Student: How does a small helical binder grip a site where aromatic rings and exposed loop backbone lie among charged side chains? The target is an archaeal cysteine methyltransferase.

Target: MSANKKQKVKEKVYFFLKKIPKGKVTTYKAIANACNISPRQVGKILSENPYYNVPCHRVVRSDGNVGGFTWEEKQNQKKKITLLKKEGVNIKGKKILNFKQVFLYP

Starting binder: MSEKELNKYLQKIREYAKRGDEAKVKEYGKEFIRALRAEGVSDDEMKDIAAQHFGKYAKLFRKILKQ

Co-folded model of the target and the binder:
């Protein structure tokens, strides 16, 4: 994939994420399918997010597990959980309790 | 300031932070805070943005917010 095509895919990922409101989530798999890339590639693109208003913490695993998150240059799943709870997402441990109710396709 | 301009400002702060230029991080950080407040971004949301984007300078950014 050329550098220009890679950048266009990144912008598409960020565009979809920008539309996910507080209290809702999407998944690596859903974004991956929408962008025709792998869920691992989505994770890498999210870790490179250059935008203040793209909510990367709202992307979770399709099994309802919150997943990883970079915070102050470190992996910090606890902070991701805290952010999602502040937004009204019900979480116990690492799992979203009301997943089907809060899940949005991009 | 537009969303596009705000994101360019964010990138400049990230670049200065990588270079260790604390004075420029402070200068651009103050303007970024002012612009975000004008867009209705809360101080809590700004702390989260700083933690995600500014690395070791996230603490400096939080100090600027108190002003």

Tutor: It has to cover greasy surfaces while leaving polar groups with partners. The structures and binding effects here are model predictions, so experiments might disagree. Mutated residues are the binder's, and their partners are the target's unless I say otherwise. Each round starts from the best design so far, the template.

Student: What about p.Gln52Tyr? This helix 3 glutamine rests against Phe69 and Trp71.

Tutor: It is predicted to be tolerated, and the template stays. Tyrosine touches Asn49 and Phe69 and hydrogen-bonds to Leu46's backbone, but leaves Trp71, apparently an even trade.

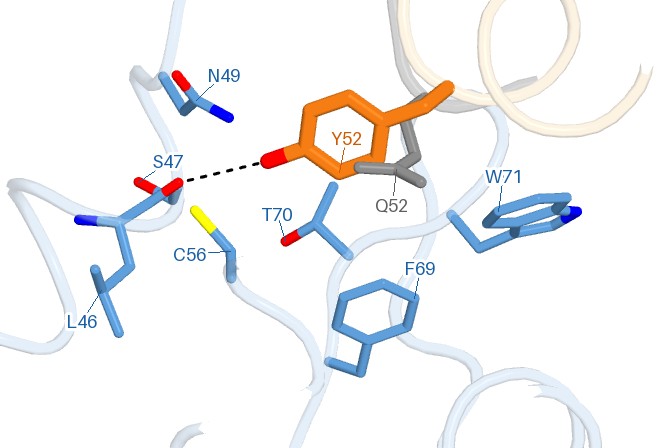
Binder p.Gln52Tyr (old side chain gray, new orange) with target residues in blue, including Leu46, Asn49, Phe69 and Trp71. These views use one predicted model apiece and draw its polar contacts as dashes; a bond that most other predictions lack is treated as absent in the text.

Student: In helix 1, Leu6 touches the target's Tyr52. What does p.Leu6Phe do?

Tutor: The variant is far less likely to bind, by the model, and has no reliable placement. A rigid ring may not fit where leucine does.

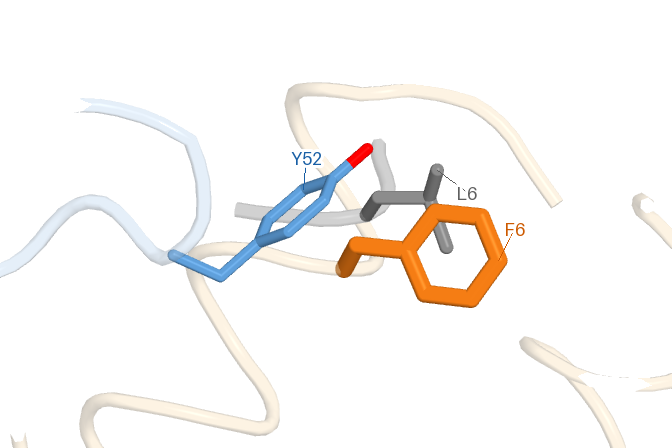
Binder p.Leu6Phe beside target Tyr52.

Student: And p.Tyr57Asn, in helix 4, where tyrosine has no lasting target contact?

Tutor: It ranks better and becomes the template. Asparagine makes no steady contact either, though the binder's His53 gains one with Tyr51. Any benefit is presumably indirect.

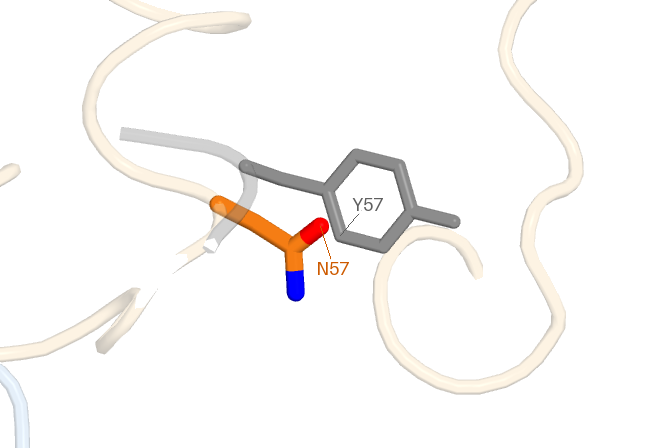
Binder p.Tyr57Asn, with no target residue near enough to draw.

Student: On this template, how does p.Leu6Phe fare? Leucine still meets the target's Tyr52.

Tutor: Again it is predicted to be very damaging, with no dependable pose, which supports a size or shape limit here.

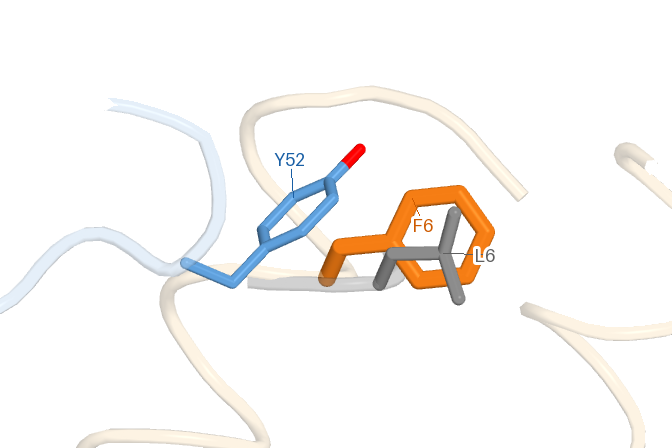
Binder p.Leu6Phe next to target Tyr52.

Student: Gly55, in a loop, only grazes Glu72 and Glu73. What about p.Gly55Leu?

Tutor: It is predicted to bind worse, and its placement is uncertain. A greasy, branched side chain may suit neither the turn nor its polar neighbours.

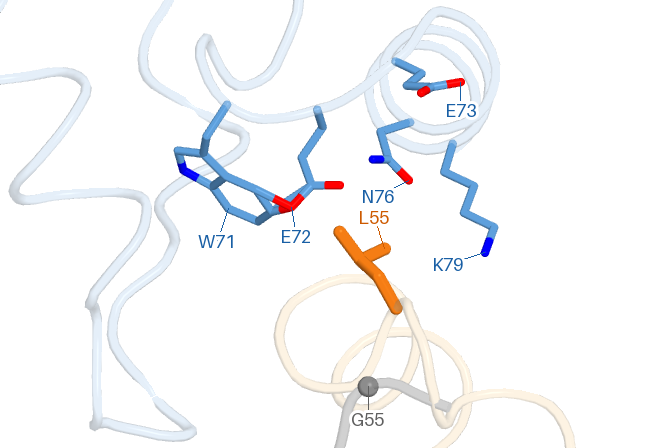
Binder p.Gly55Leu near target Trp71, Glu72 and Glu73.

Student: And p.Gln52Ser, with glutamine now lying against Trp71?

Tutor: That ranks worse. Serine merely brushes Phe69, and the binder's Ala51 loses Glu72. Serine is probably too short to fill the space.

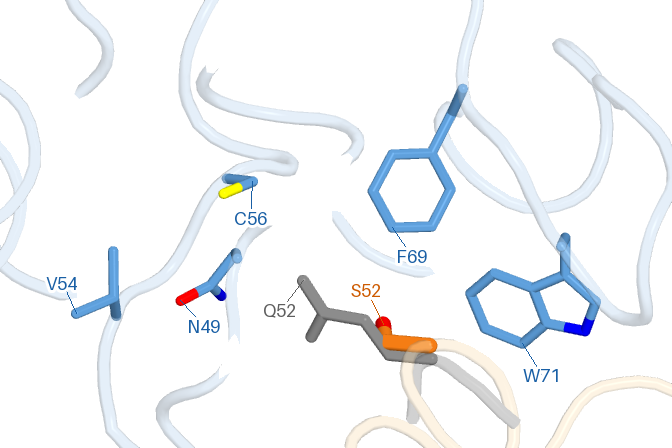
Binder p.Gln52Ser near target Phe69 and Trp71.

Student: Asn7, in helix 1, touches the target's Tyr51 and Tyr52 and hydrogen-bonds to the latter's backbone. What follows from p.Asn7Ala?

Tutor: It is predicted to bind much more tightly and is carried forward. Alanine sits against Pro50 and Tyr51, while the binder's Leu10 reaches Pro50 and its Gln52 hydrogen-bonds to His57. The smaller residue may let the interface resettle, outweighing the lost bond.

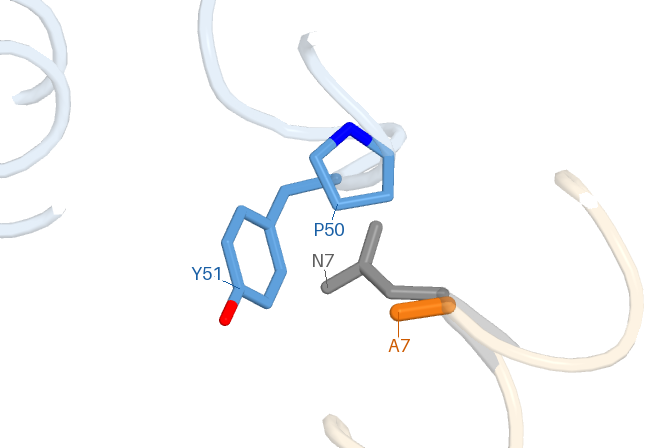
Binder p.Asn7Ala by target Pro50 and Tyr51, with the old binder overlaid on the new pose.

Student: With Gln52 now bonded to His57, what does p.Gln52Tyr do?

Tutor: The model expects weaker binding. Tyrosine contacts Cys56, Phe69, Trp71 and Leu46's backbone, but that seems not to repay losing the His57 bond.

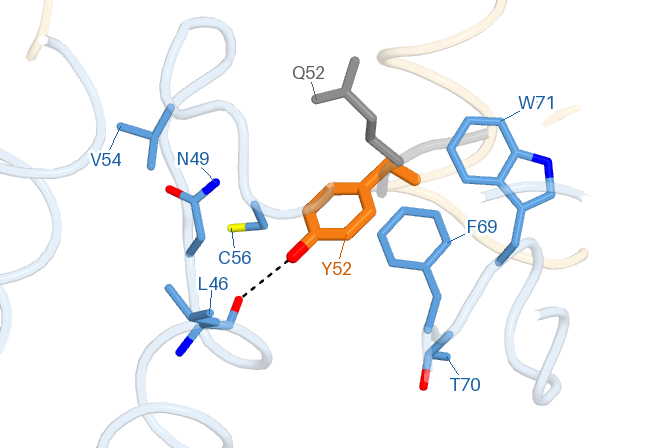
Binder p.Gln52Tyr among target Leu46, Cys56, Phe69 and Trp71.

Student: Next comes p.Ala7Asn/p.Leu10Trp/p.Arg14Leu, all in helix 1. Ala7 touches Pro50 and Tyr51, Leu10 touches Pro50 and the target's Tyr52, and Arg14 hydrogen-bonds to Asn49's backbone.

Tutor: The set is predicted to be advantageous and becomes the template. The pose shifts: Trp10 lies against both tyrosines, Leu14 covers Pro50, and Asn7 hydrogen-bonds to Asn53 and the target's Tyr52 backbone. The binder's Phe32 also reaches that tyrosine. Broader nonpolar cover may help, but no single mutation can take the credit.

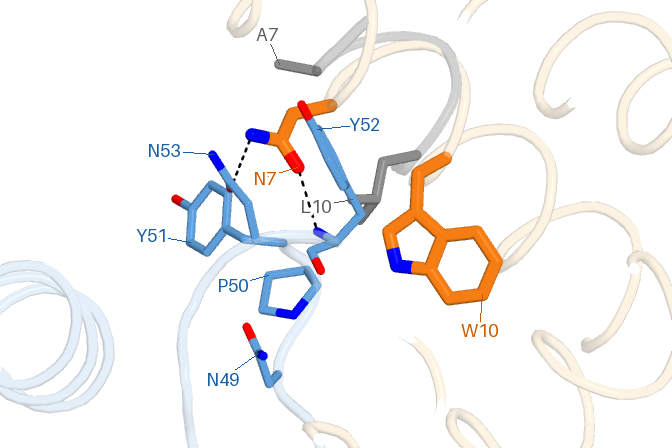
Binder p.Ala7Asn/p.Leu10Trp along target Pro50 to Asn53, with the old binder overlaid on the new pose.

Student: What about p.Gly55Asn, where glycine just skims Glu72?

Tutor: It ranks about the same and is not kept. Asparagine hydrogen-bonds to the backbones of Trp71 and Glu73. It can adopt glycine-like turn geometry, which may explain the tolerance, though the new bonds bring no evident gain.

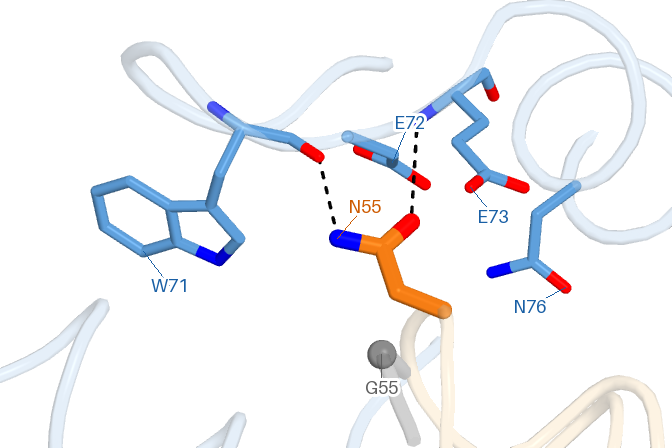
Binder p.Gly55Asn near target Trp71, Glu72 and Glu73.

Student: Gln52 now touches Pro55 and His57, pairing backbone to backbone with the histidine. How does p.Gln52Tyr fare here?

Tutor: It is predicted to bind much worse. Tyrosine spreads over Asn53, Val54, Pro55 and His57, but the backbone pairing goes, as do the binder's hydrogen bonds from Gln11 to Pro50 and Arg62 to Asn76. Fitting the ring may disturb the rest.

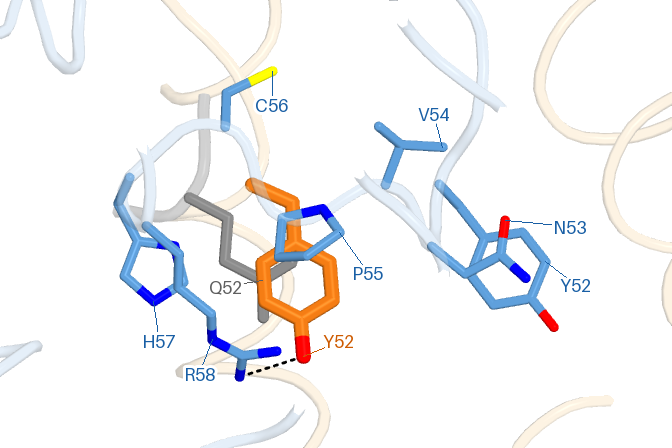
Binder p.Gln52Tyr by target Asn53, Val54, Pro55 and His57.

Student: And p.Glu3Asp/p.Ile49Leu/p.Ala51Ser? Glu3, in helix 1, salt-bridges Lys18 and hydrogen-bonds to Asn53. In helix 3, Ile49 touches the target's Tyr52, and Ala51 meets Lys79 and Leu83.

Tutor: Predicted binding is essentially unchanged, so the template stands. Asp3 loses Lys18 but hydrogen-bonds to the target's Tyr52 and Asn53. Leu49 touches both of those, and Ser51 keeps Leu83. Gains and losses may cancel.

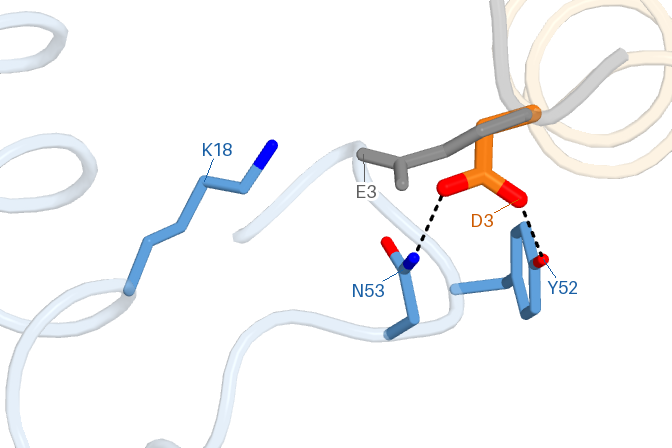
Binder p.Glu3Asp with target Lys18, Tyr52 and Asn53.

Student: Lys4, in helix 1, has no regular partner. What does p.Lys4Glu do?

Tutor: It is predicted to be tolerated, but is not adopted. Glutamate finds no partner either, so this charge probably matters little.

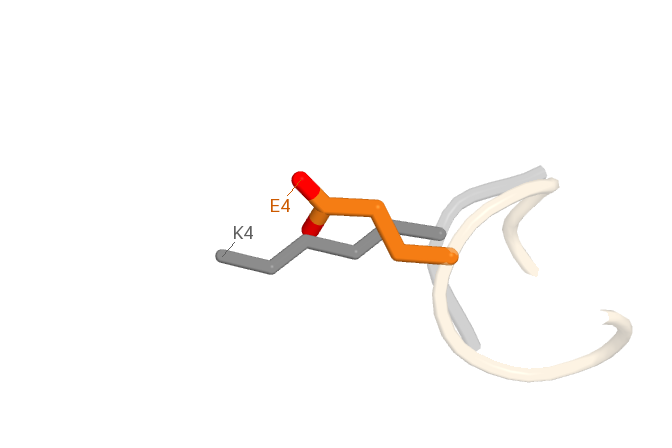
Binder p.Lys4Glu, with no target residue within drawing range.

Student: Consider p.Phe32Tyr/p.Asp48Glu/p.Arg62Glu. Phe32, in helix 2, touches the target's Tyr52. Asp48, in helix 3, meets Leu83 and salt-bridges Lys86. Arg62, in helix 4, touches Lys79 and hydrogen-bonds to Asn76.

Tutor: This design ranks far worse and has no trustworthy pose. A buried hydroxyl, a longer acid or the charge reversal could each be responsible.

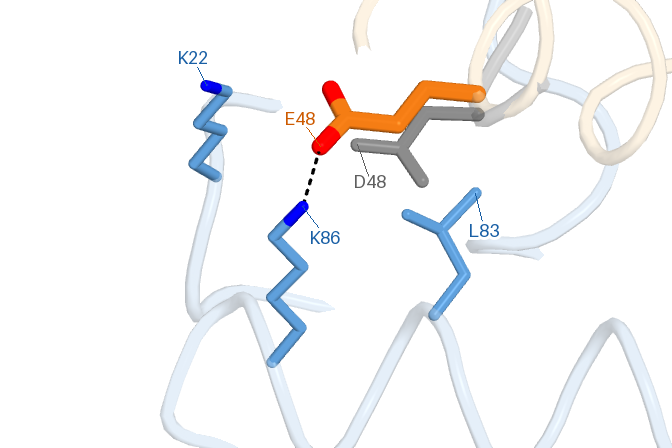
Binder p.Asp48Glu with target Lys22, Leu83 and Lys86.

Student: What of p.Tyr16Leu/p.Ala51Thr/p.Gln52Tyr? Tyr16, in helix 1, has no steady contact. Ala51 still meets Lys79 and Leu83, and Gln52 meets Pro55 and His57.

Tutor: Together they are predicted to bind better, giving a new template. Leu16 stays out of the interface, and Thr51 keeps alanine's partners. The binder's Tyr52 touches Asn53, Val54, Pro55, His57 and Leu83, and pairs its backbone with Cys56. Alone, that tyrosine ranked far worse on the same template, so one or both companions apparently help accommodate it.

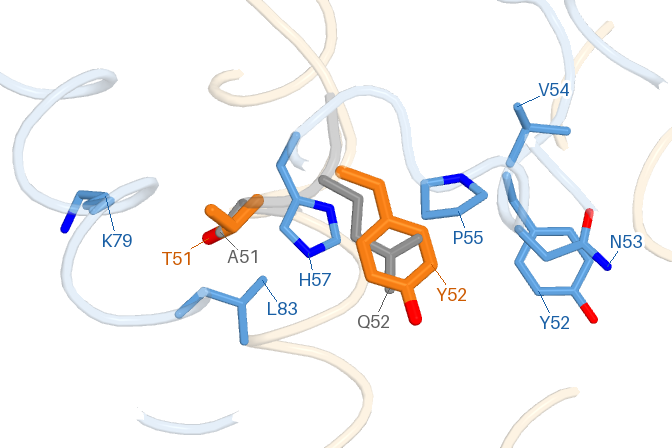
Binder p.Ala51Thr/p.Gln52Tyr near target Pro55, His57, Lys79 and Leu83.

Student: And p.Gln11Asp/p.Phe32Glu/p.Ala58Val? Gln11, in helix 1, touches Pro50 and hydrogen-bonds to its backbone. Phe32 meets the target's Tyr52, and Ala58, in helix 4, grazes Asn76.

Tutor: By the model, this is much less likely to bind, and it cannot be placed reliably. Aspartate cannot donate glutamine's hydrogen bond, and glutamate puts charge into a greasy contact. Either is plausible, and valine may contribute too.

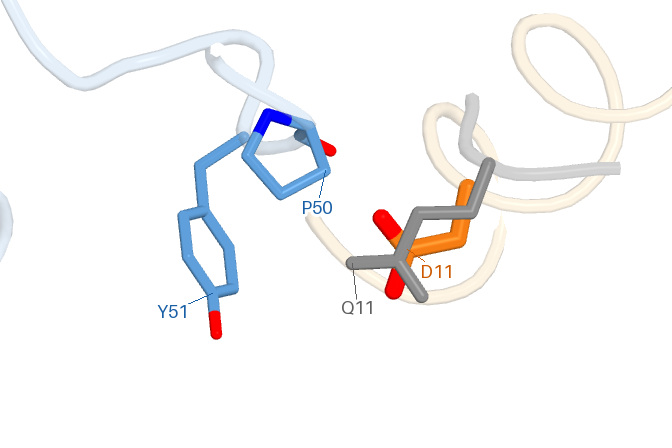
Binder p.Gln11Asp by target Pro50 and Tyr51, with the variant overlaid on the earlier pose.

Student: How about p.Glu3Asp/p.Gln11Glu/p.Asp48Glu? The original residues hold Lys18 and Asn53, Pro50, and Leu83 and Lys86, respectively.

Tutor: The combination is predicted to be strongly damaging. Asp3 again gives up Lys18, Glu11 loses the Pro50 hydrogen bond, and Glu48 turns to Lys22 and Arg58. Since p.Glu3Asp was tolerated in other company, suspicion falls on the other two, though neither is isolated.

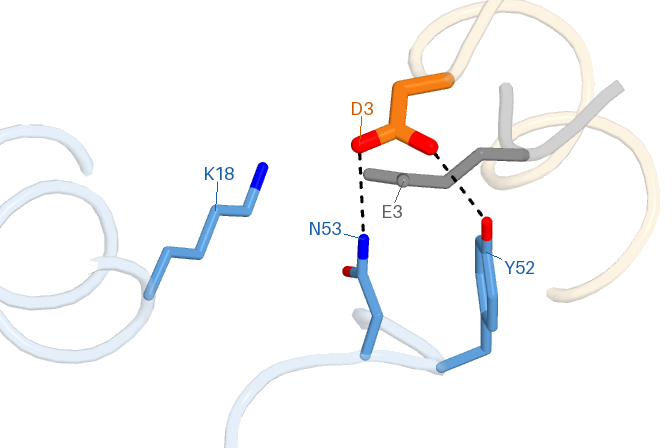
Binder p.Glu3Asp beside target Lys18, Tyr52 and Asn53.

Student: And p.Gly55Ile, with glycine lightly touching Glu73 and Asn76?

Tutor: It is predicted to bind far more weakly. Isoleucine reaches Phe69, Asn76 and Lys79, but the binder's Gln11 loses its Pro50 bond and its Thr51 loses Lys79. As with leucine, branched bulk may distort the loop.

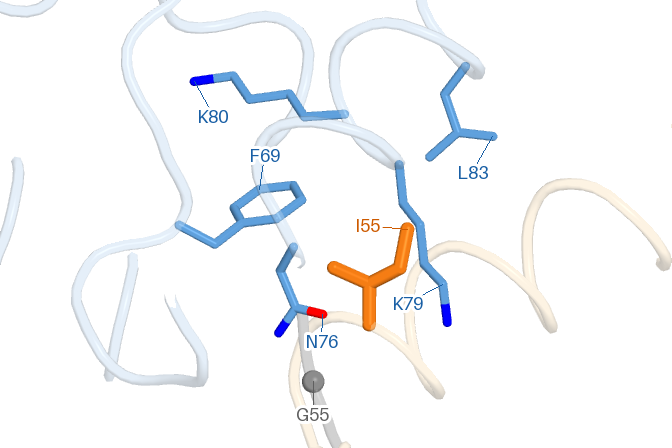
Binder p.Gly55Ile near target Phe69, Asn76 and Lys79, with the old binder overlaid on the new pose.

Student: Which design is best overall?

Tutor: The one carrying p.Leu10Trp/p.Arg14Leu/p.Tyr16Leu/p.Ala51Thr/p.Gln52Tyr/p.Tyr57Asn, with Asn7 restored. It ranks far better than the start, and its interface is confidently predicted.

Final binder: MSEKELNKYWQKILELAKRGDEAKVKEYGKEFIRALRAEGVSDDEMKDIATYHFGKNAKLFRKILKQ

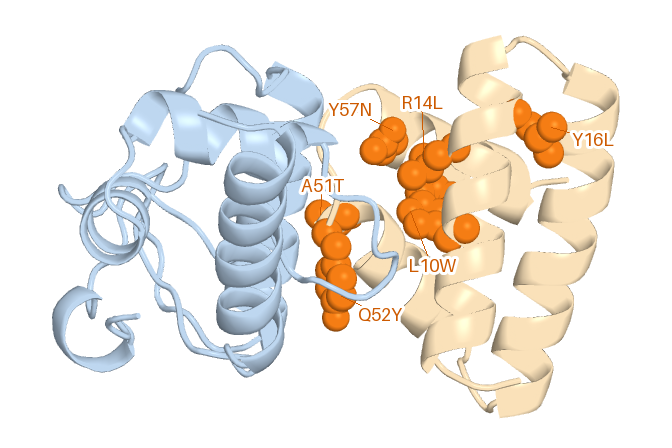
The final complex, with target pale blue, binder pale orange and changed side chains as orange spheres.

Student: So what does this target want?

Tutor: The predictions favor nonpolar cover over the target's Pro50, Tyr51 and Tyr52, supplied by the binder's Leu6, Trp10, Leu14, Phe32, Leu36 and Ile49. Around it, they favor a hydrogen-bond donor at binder position 11 for Pro50's backbone, and acids at 3 and 48 facing Lys18 and Lys86, although the Lys18 bridge seems dispensable. Alanine or asparagine can suit position 7, depending on the pose, and tyrosine at 52 helps only in company.

They disfavor phenylalanine at 6, serine at 52 and branched, greasy residues at 55, where glycine or asparagine fits. Less certainly, since these come only in combinations, they disfavor acids at 11, polar groups at 32 and a longer acid at 48.